A tryptophan on a loop of bacterial glycerol-3-phosphate cytidylyltransferase marks the site where this nanobody sits. All structures and binding outcomes here are computed predictions, not laboratory measurements.

Target: MKKIITYGTFDLLHWGHIRLLERAKELGDHLTVVLSTDEFNQLKDKKAFHNYEQRKYLLEAIKHVDKVIPETSWNQKIADIQTNQIDIFVMGDDWKGQFDFLTPYCNVCYLERTKNISTTYIKQQLAGSIET

Starting nanobody: QVQLQESGGGLVQPGGSLRLSCAASGDVSSIYLMGWYRQSPGKQRELVATIMSNGRTNHVYSVKGRFTISRENAKNAWYLQMNSLKPEDTGVYYCHAVFKNERDSWGQGTQVTVSS

Predicted structure:
């Protein structure tokens, strides 16, 4: 059984998120998503539209997602990999290189993002529509 | 174990500039992320800026465009360039190192006072 892990906020789920999760799941048999808590997002100066419980509820409804656990700190990744016996760590390629320090613990894979979609873009479009 | 020492704080007039430095000693090779935080009297310590080992930076909204975090690898030092200072920027500034192995370290802090 090949176990996959990925990290993110996954706010305002869109088809780019689903494609990433699908492609991550296709690398193995079991996909764990580590989901940023509201407190951790505050540390990153990031505010999600949906709170942690709402984002978790949405992720658990996606057929590609097998497990959701919280991300509470910058540096829990080694512990998460070891505790959950992860074979492949996956992130979008905008992070390329940043997590190569994980290679002693598992395979590290960066997936190309789906173009022309992002949560940031959606938020900007909504804010621009409201702030005429 | 990594030791962090801040310097460069002081008294400055509104609109002025300061450059904070954080010197790291010990084994810095395991540092994953470095940050600056500040704490005003009676308030919680709050994030100001971060820099990751790959150079990716983040600045909180209230300082964006005015403050810049940077690192000088040859000196094991971080900097926070603070421009266009406002009275609201007054506080104790702490540097923060986050390690890959679930540890972190804090400096002792340096006072910044913005006052006429």
């Amino acid at each position: 059984m090949k176990k996959i892990i990925t990290y993110g906020t996954f706010d305002l789920l869109h088809w780019g998120h689903i494609r990433l999760l699908e492609r991550a799941k296709e690398l193995g048999d079991h996909l764990t998503v580590v989901l940023s808590t509201d407190e951790f997002n505050q540390l990153k100066d990031k505010k999600a539209f949906h709170n942690y419980e709402q984002r978790k509820y949405l992720l658990e409804a996606i057929k590609h997602v097998d497990k959701v656990i919280p991300e509470t700190s910058w540096n829990q990744k080694i512990a998460d990999i070891q505790t959950n016996q992860i074979d492949i760590f996956v992130m979008g390629d905008d992070w390329k290189g940043q997590f190569d320090f994980l290679t002693p613990y598992c395979n590290v894979c960066y997936l190309e993002r789906t173009k022309n979609i992002s949560t940031t873009y959606i938020k900007q479009q909504l804010a621009g529509s409201i702030e005429t | 174990q990594v030791q962090l020492q801040e310097s460069g704080g002081g008294l400055v007039q509104p609109g002025g500039s300061l450059r904070l430095s954080c010197a790291a000693s010990g084994d810095v090779s395991s540092i994953y992320l470095m940050g600056w935080y500040r704490q005003s009297p009676g308030k919680q310590r709050e994030l100001v800026a971060t820099i990751m080992s790959n150079g990716r930076t983040n600045h909180v909204y209230s300082v964006k465009g005015r403050f810049t975090i940077s690192r000088e690898n040859a000196k094991n030092a971080w900097y926070l360039q603070m421009n266009s200072l406002k009275p609201e920027d007054t506080g104790v500034y702490y540097c923060h190192a986050v390690f890959k192995n679930e540890r972190d370290s804090w400096g002792q802090g340096t006072q910044v006072t913005v006052s006429s």

That tryptophan is the target's Trp74. Numbering runs sequentially along each chain, not by an antibody scheme. Each candidate mutates the baseline, the best binder so far.

## Candidate 1

Binder Leu33 in CDR1 rests on target Trp74, and Asn54 in CDR2 hydrogen-bonds to target Gln98. Where does L33M+N54V stand against the baseline?

It is predicted to fall behind. The model cannot place it confidently, so contacts offer no explanation.

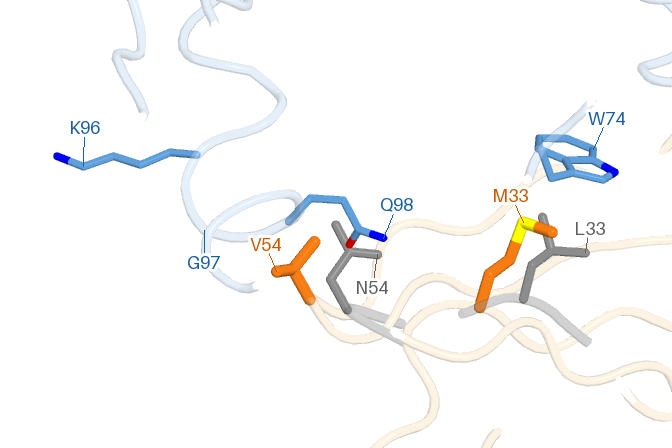
N54V and L33M near target Trp74, Lys96, Gly97 and Gln98, with old side chains gray, new ones orange and target residues blue. Here and below, any dashes link polar atoms that lie close in one sampled model; only those that persist from model to model count as bonds in the text.

## Candidate 2

Binder Leu33 and Arg56 lie against target Trp74 and Trp95 respectively, while binder Phe99 grazes target Asn75. Is L33V+R56K+F99I predicted to bind more strongly?

No, it appears weaker, with no reliable pose. Three smaller side chains may cover the site less well.

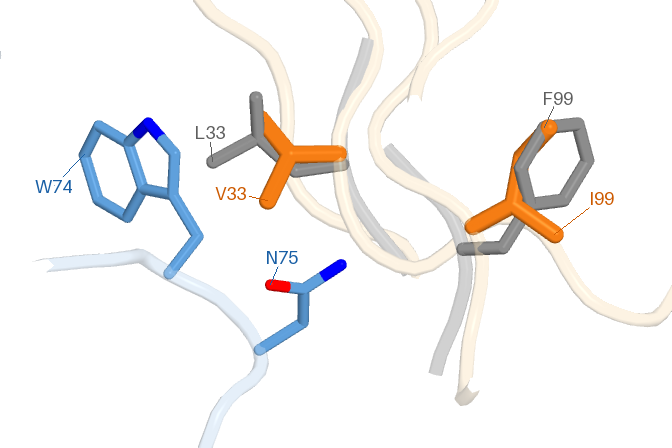
L33V and F99I, overlaid on the baseline pose, near target Trp74 and Asn75.

## Candidate 3

In the binder's CDR2, Met52 contacts target Trp95 and Gln98, and Asn54 hydrogen-bonds to that glutamine. Does M52F+N54V weaken or strengthen binding?

It strengthens predicted binding and becomes the baseline. Phe52 adds target Trp74 to methionine's partners, while Val54 meets target Gly97 and keeps the backbone bond to Gln98. Binder Tyr32, Ser53 and Glu102 gain hydrogen bonds. An aromatic ring plausibly suits two tryptophans, though neither mutation is tested alone.

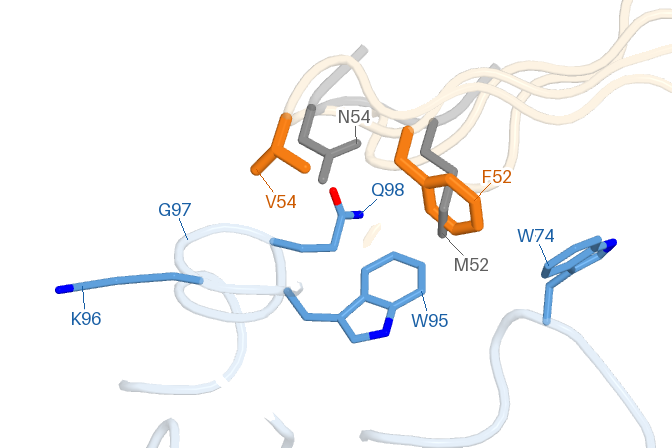
M52F and N54V near target Trp74, Trp95, Gly97 and Gln98.

## Candidate 4

Binder Thr50 brushes target Trp74, and Glu102 in CDR3 contacts target Asn75, Ile78 and Ala79. Where does T50S+E102Q stand?

It is predicted far behind, without a dependable pose. Glutamine may hold the target's Ala79 backbone less well than charged glutamate does, but T50S could also contribute.

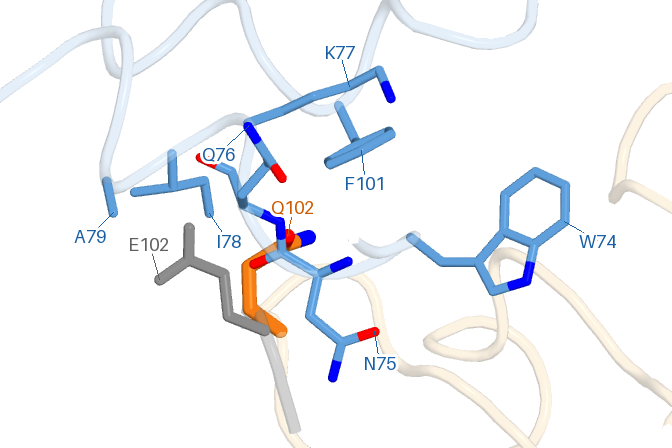
E102Q near target Asn75, Lys77, Ile78 and Ala79.

## Candidate 5

Binder Phe52 spans target Trp74 and Trp95, and Arg56 forms a salt bridge with target Asp94. Is F52A+R56K predicted to bind more strongly?

No, it appears far weaker, and its placement is uncertain. Alanine removes the ring, while lysine keeps the charge but loses arginine's flat, hydrogen-bonding tip. Either loss could matter.

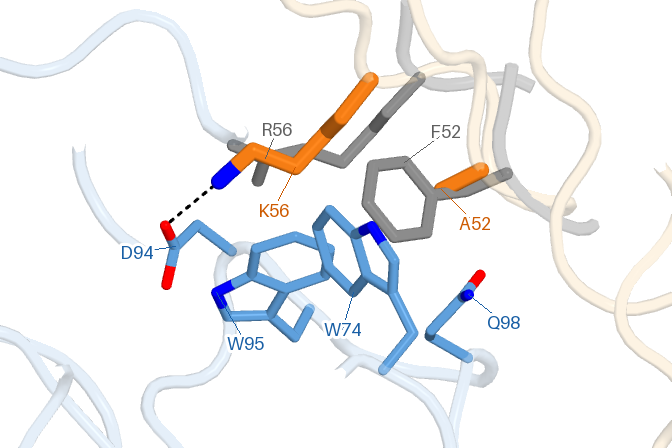
R56K and F52A near target Trp74, Asp94, Trp95 and Gln98.

## Candidate 6

Binder Leu33 sits against target Trp74. Does L33W weaken or strengthen binding?

It greatly weakens predicted binding, leaving no trustworthy pose. The rigid double ring is probably too bulky for this spot.

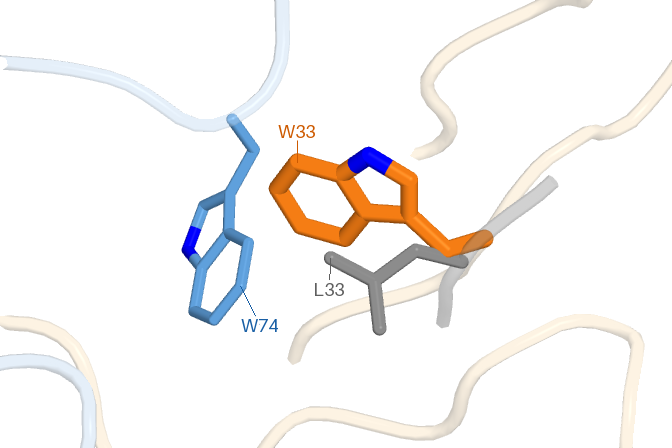
L33W beside target Trp74.

## Candidate 7

Binder Leu33 and, faintly, Thr50 touch target Trp74, while Val54 meets target Gly97 and Gln98. Where does L33G+T50P+V54I stand?

It is predicted far behind and cannot be placed reliably. Glycine removes a side chain and proline constrains the backbone, so both packing and loop shape may suffer.

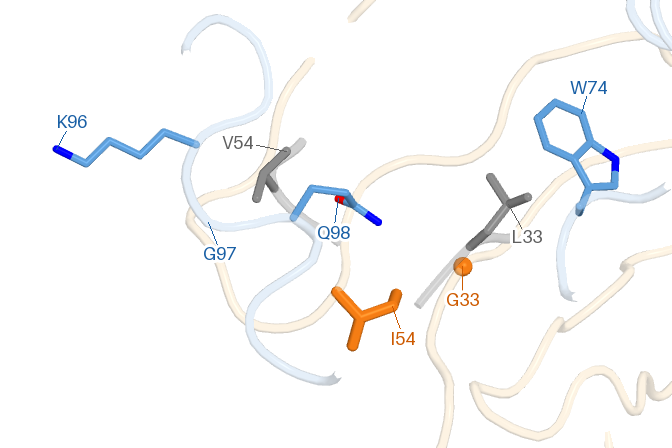
V54I and L33G, overlaid on the baseline pose, near target Trp74, Gly97 and Gln98.

## Candidate 8

Binder Leu33 contacts target Trp74, and Val54 lies along target Gly97 and Gln98. Is L33I+V54N predicted to bind more strongly?

No, it appears much weaker, with no clear pose. Isoleucine branches nearer the backbone and may fit poorly, or the restored asparagine may cost a nonpolar contact.

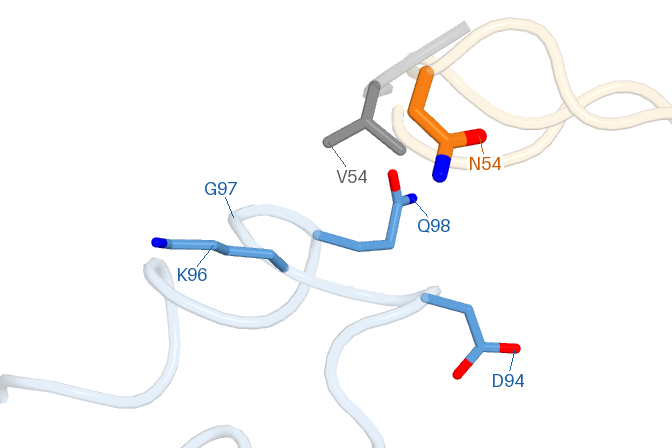
V54N near target Asp94, Lys96, Gly97 and Gln98.

## Candidate 9

Binder Ser53 hydrogen-bonds to target Gln98 through both backbone and side chain. Does S53N weaken or strengthen binding?

Neither; predicted binding is about steady, and the baseline keeps serine. Asn53 retains only the backbone bond, suggesting that the side-chain bond matters little.

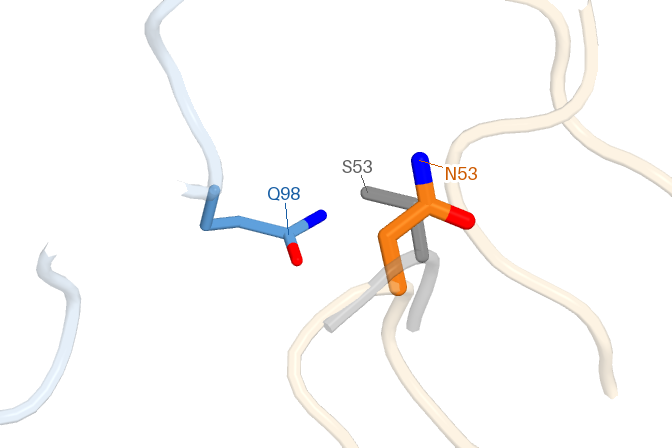
S53N beside target Gln98.

## Candidate 10

Binder Tyr32 touches target Gln98, Phe99 and Phe101. Binder Phe52 spans the two tryptophans, and binder Val98 meets target Trp74 and Asn75. Where does Y32R+F52Y+V98W stand?

It is predicted far behind, with its position unresolved. Added charge, polarity and bulk could each disturb this aromatic patch.

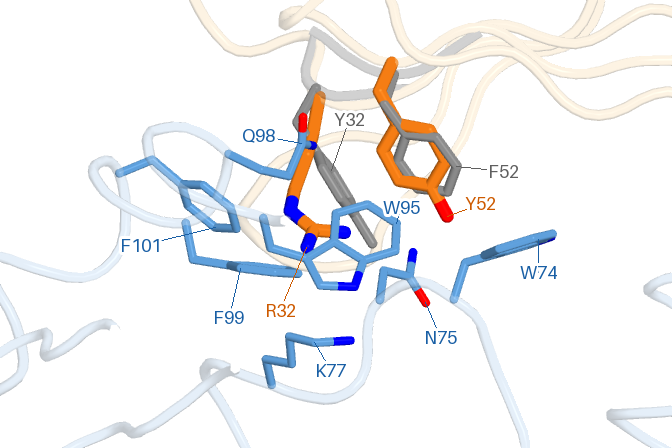
F52Y and Y32R, overlaid on the baseline pose, near target Trp74, Trp95, Gln98, Phe99 and Phe101.

## Candidate 11

Binder Leu33 leans on target Trp74. Is L33V alone predicted to bind more strongly?

No, it appears weaker. Val33 loses the tryptophan and only skims target Gln98, while contacts shift elsewhere. Valine seems too short to do leucine's job.

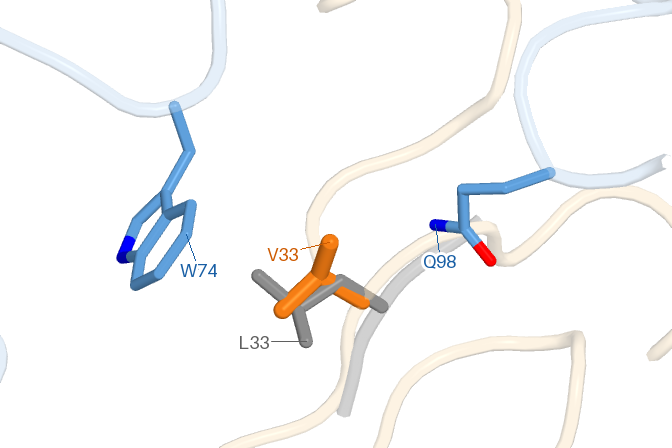
L33V near target Trp74 and Gln98.

## Candidate 12

Binder Tyr32 in CDR1 lies against target Gln98, Phe99 and Phe101. Does Y32V weaken or strengthen binding?

It strengthens predicted binding and joins the baseline. Val32 keeps the Phe101 contact and a backbone bond to Gln98. Binder Glu102 now reaches target Phe101 and bonds to the backbone of target Lys77 instead of Ala79. Some packing is lost elsewhere, but the smaller residue may let CDR3 settle better.

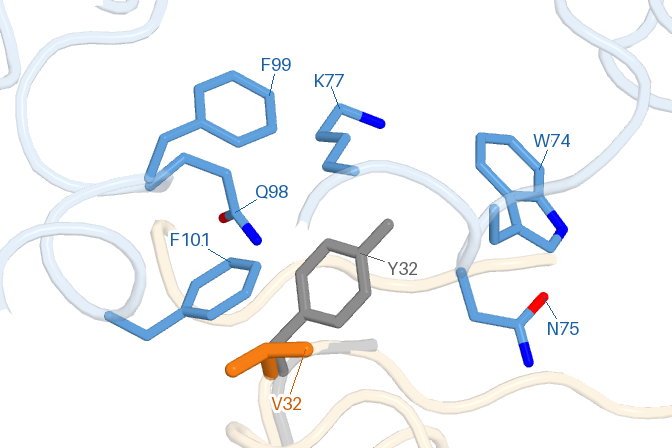
Y32V near target Lys77, Gln98, Phe99 and Phe101.

## Candidate 13

Binder Leu33 meets target Trp74. In CDR3, Lys100 rests on target Phe101, and Asn101 grazes target Ile78. Where does L33M+K100V+N101T stand?

It is predicted far behind. Without a credible pose, this result alone cannot single out a cause.

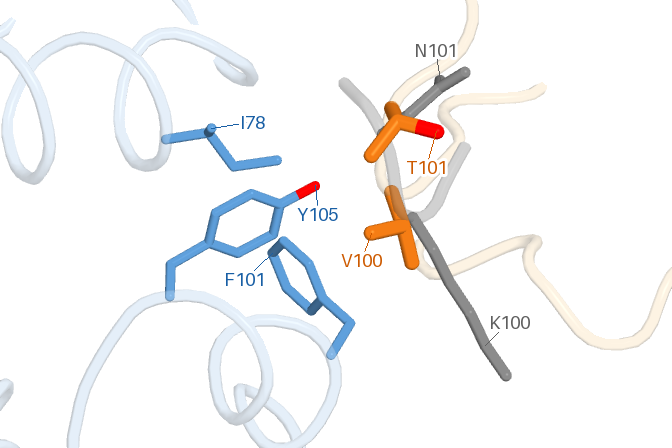
K100V and N101T near target Ile78, Phe101 and Tyr105.

## Candidate 14

Binder Asn101 makes only glancing contact with target Ile78. Is N101T alone predicted to bind more strongly?

No, it appears far weaker. Thr101 still grazes Ile78, yet binder Val32 and Ser53 lose their hydrogen bonds to target Gln98. Branched threonine may reshape CDR3 and shift the binder, which could also explain candidate 13.

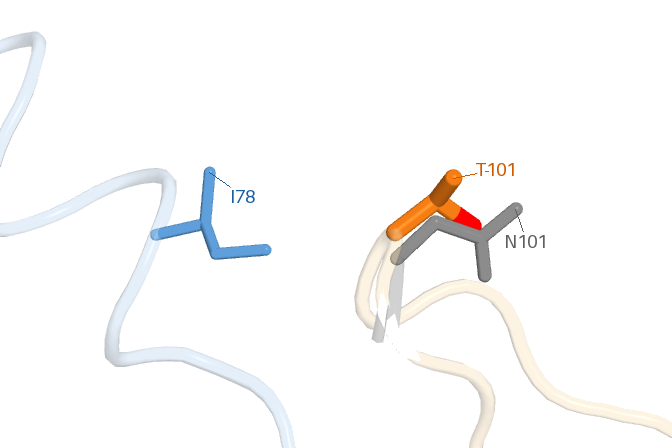
N101T beside target Ile78.

## Candidate 15

Binder Leu33 and Lys100 contact target Trp74 and Phe101 respectively, and binder Asn58 brushes target Lys44. Does L33M+N58I+K100V weaken or strengthen binding?

It strengthens predicted binding, and all three mutations are kept. Met33 and Val100 retain those aromatic partners, while Ile58 lightly touches target Lys44 and Trp74. More nonpolar surface may suit these rings, but the contacts change little and no single mutation earns the credit.

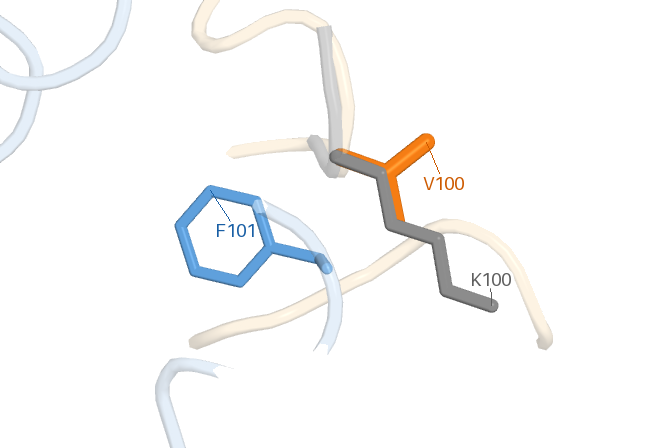
K100V beside target Phe101.

## Candidate 16

In the binder's CDR3, Val98 skims target Asn75, Val100 touches target Phe101, and Glu102 bonds to the target backbone at Lys77 and Ile78. Where does V98Y+V100M+E102Q stand?

It is predicted far behind, with no settled placement. Larger side chains may crowd the loop. As in candidate 4, glutamine also removes a negative charge that may suit the start of this target helix.

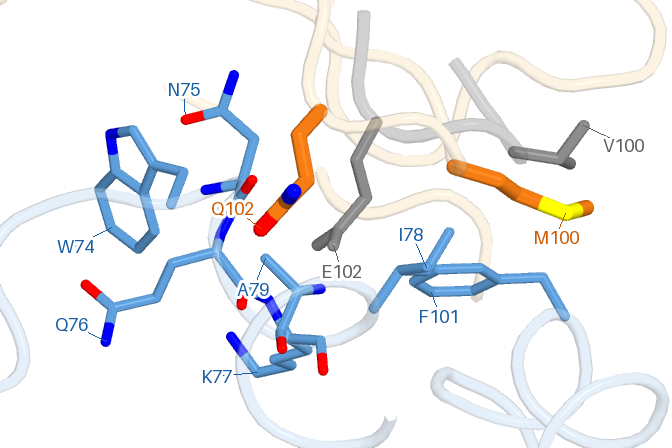
E102Q and V100M, overlaid on the baseline pose, near target Asn75, Lys77, Ile78 and Phe101.

## Candidate 17

Binder Phe52 nestles against target Trp74, Trp95 and Gln98, and binder Val100 against target Phe101. Is F52D+V100L predicted to bind more strongly?

No, it appears far weaker and lacks a convincing pose. Burying charged aspartate between tryptophans is probably costly, although V100L may contribute.

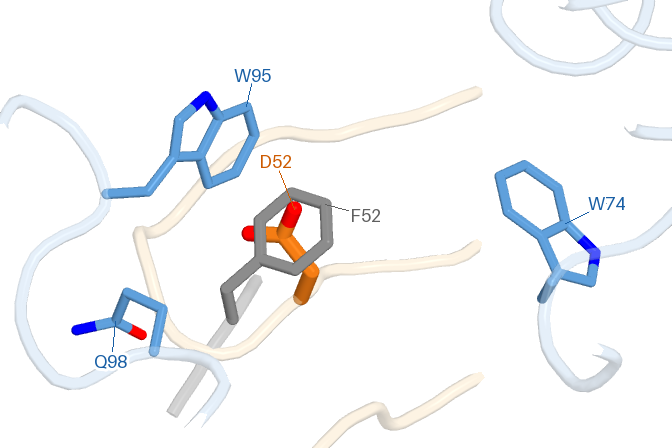
F52D near target Trp74, Trp95 and Gln98.

## What the predictions favor

Candidate 15 is the best overall, carrying Y32V+L33M+M52F+N54V+N58I+K100V. It is predicted to bind far better than the starting nanobody, with moderate confidence in the modelled interface.

Final nanobody: QVQLQESGGGLVQPGGSLRLSCAASGDVSSIVMMGWYRQSPGKQRELVATIFSVGRTIHVYSVKGRFTISRENAKNAWYLQMNSLKPEDTGVYYCHAVFVNERDSWGQGTQVTVSS

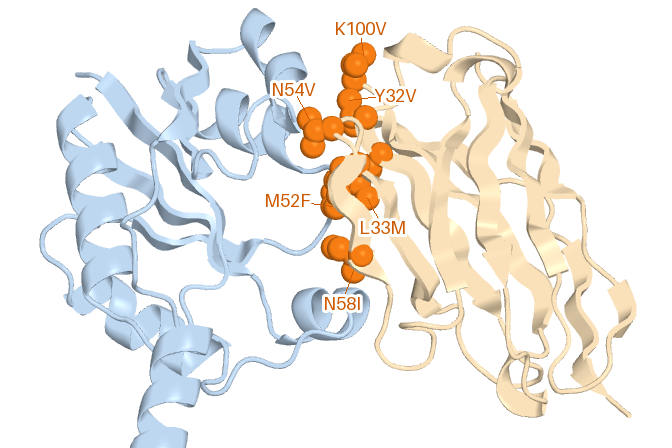
The final complex, with the target pale blue, the binder pale orange and mutated side chains as orange spheres.

The predictions favor well-fitted nonpolar side chains against the target's aromatic rings: binder Phe52 across target Trp74 and Trp95, methionine or leucine at binder position 33 on Trp74, and valines at binder positions 32 and 100 on target Phe101.

Polar contacts surround this patch in the model. Binder positions 32, 53 and 54 make backbone bonds to target Gln98, binder Arg56 pairs with target Asp94, and binder Glu102 holds the target backbone at Lys77 and Ile78.

Single mutations argue for keeping binder Asn101, despite its faint contact, and against valine or tryptophan at position 33. Replacing binder Phe52, Arg56 or Glu102 also looks unfavorable, though that evidence comes only from combined mutations.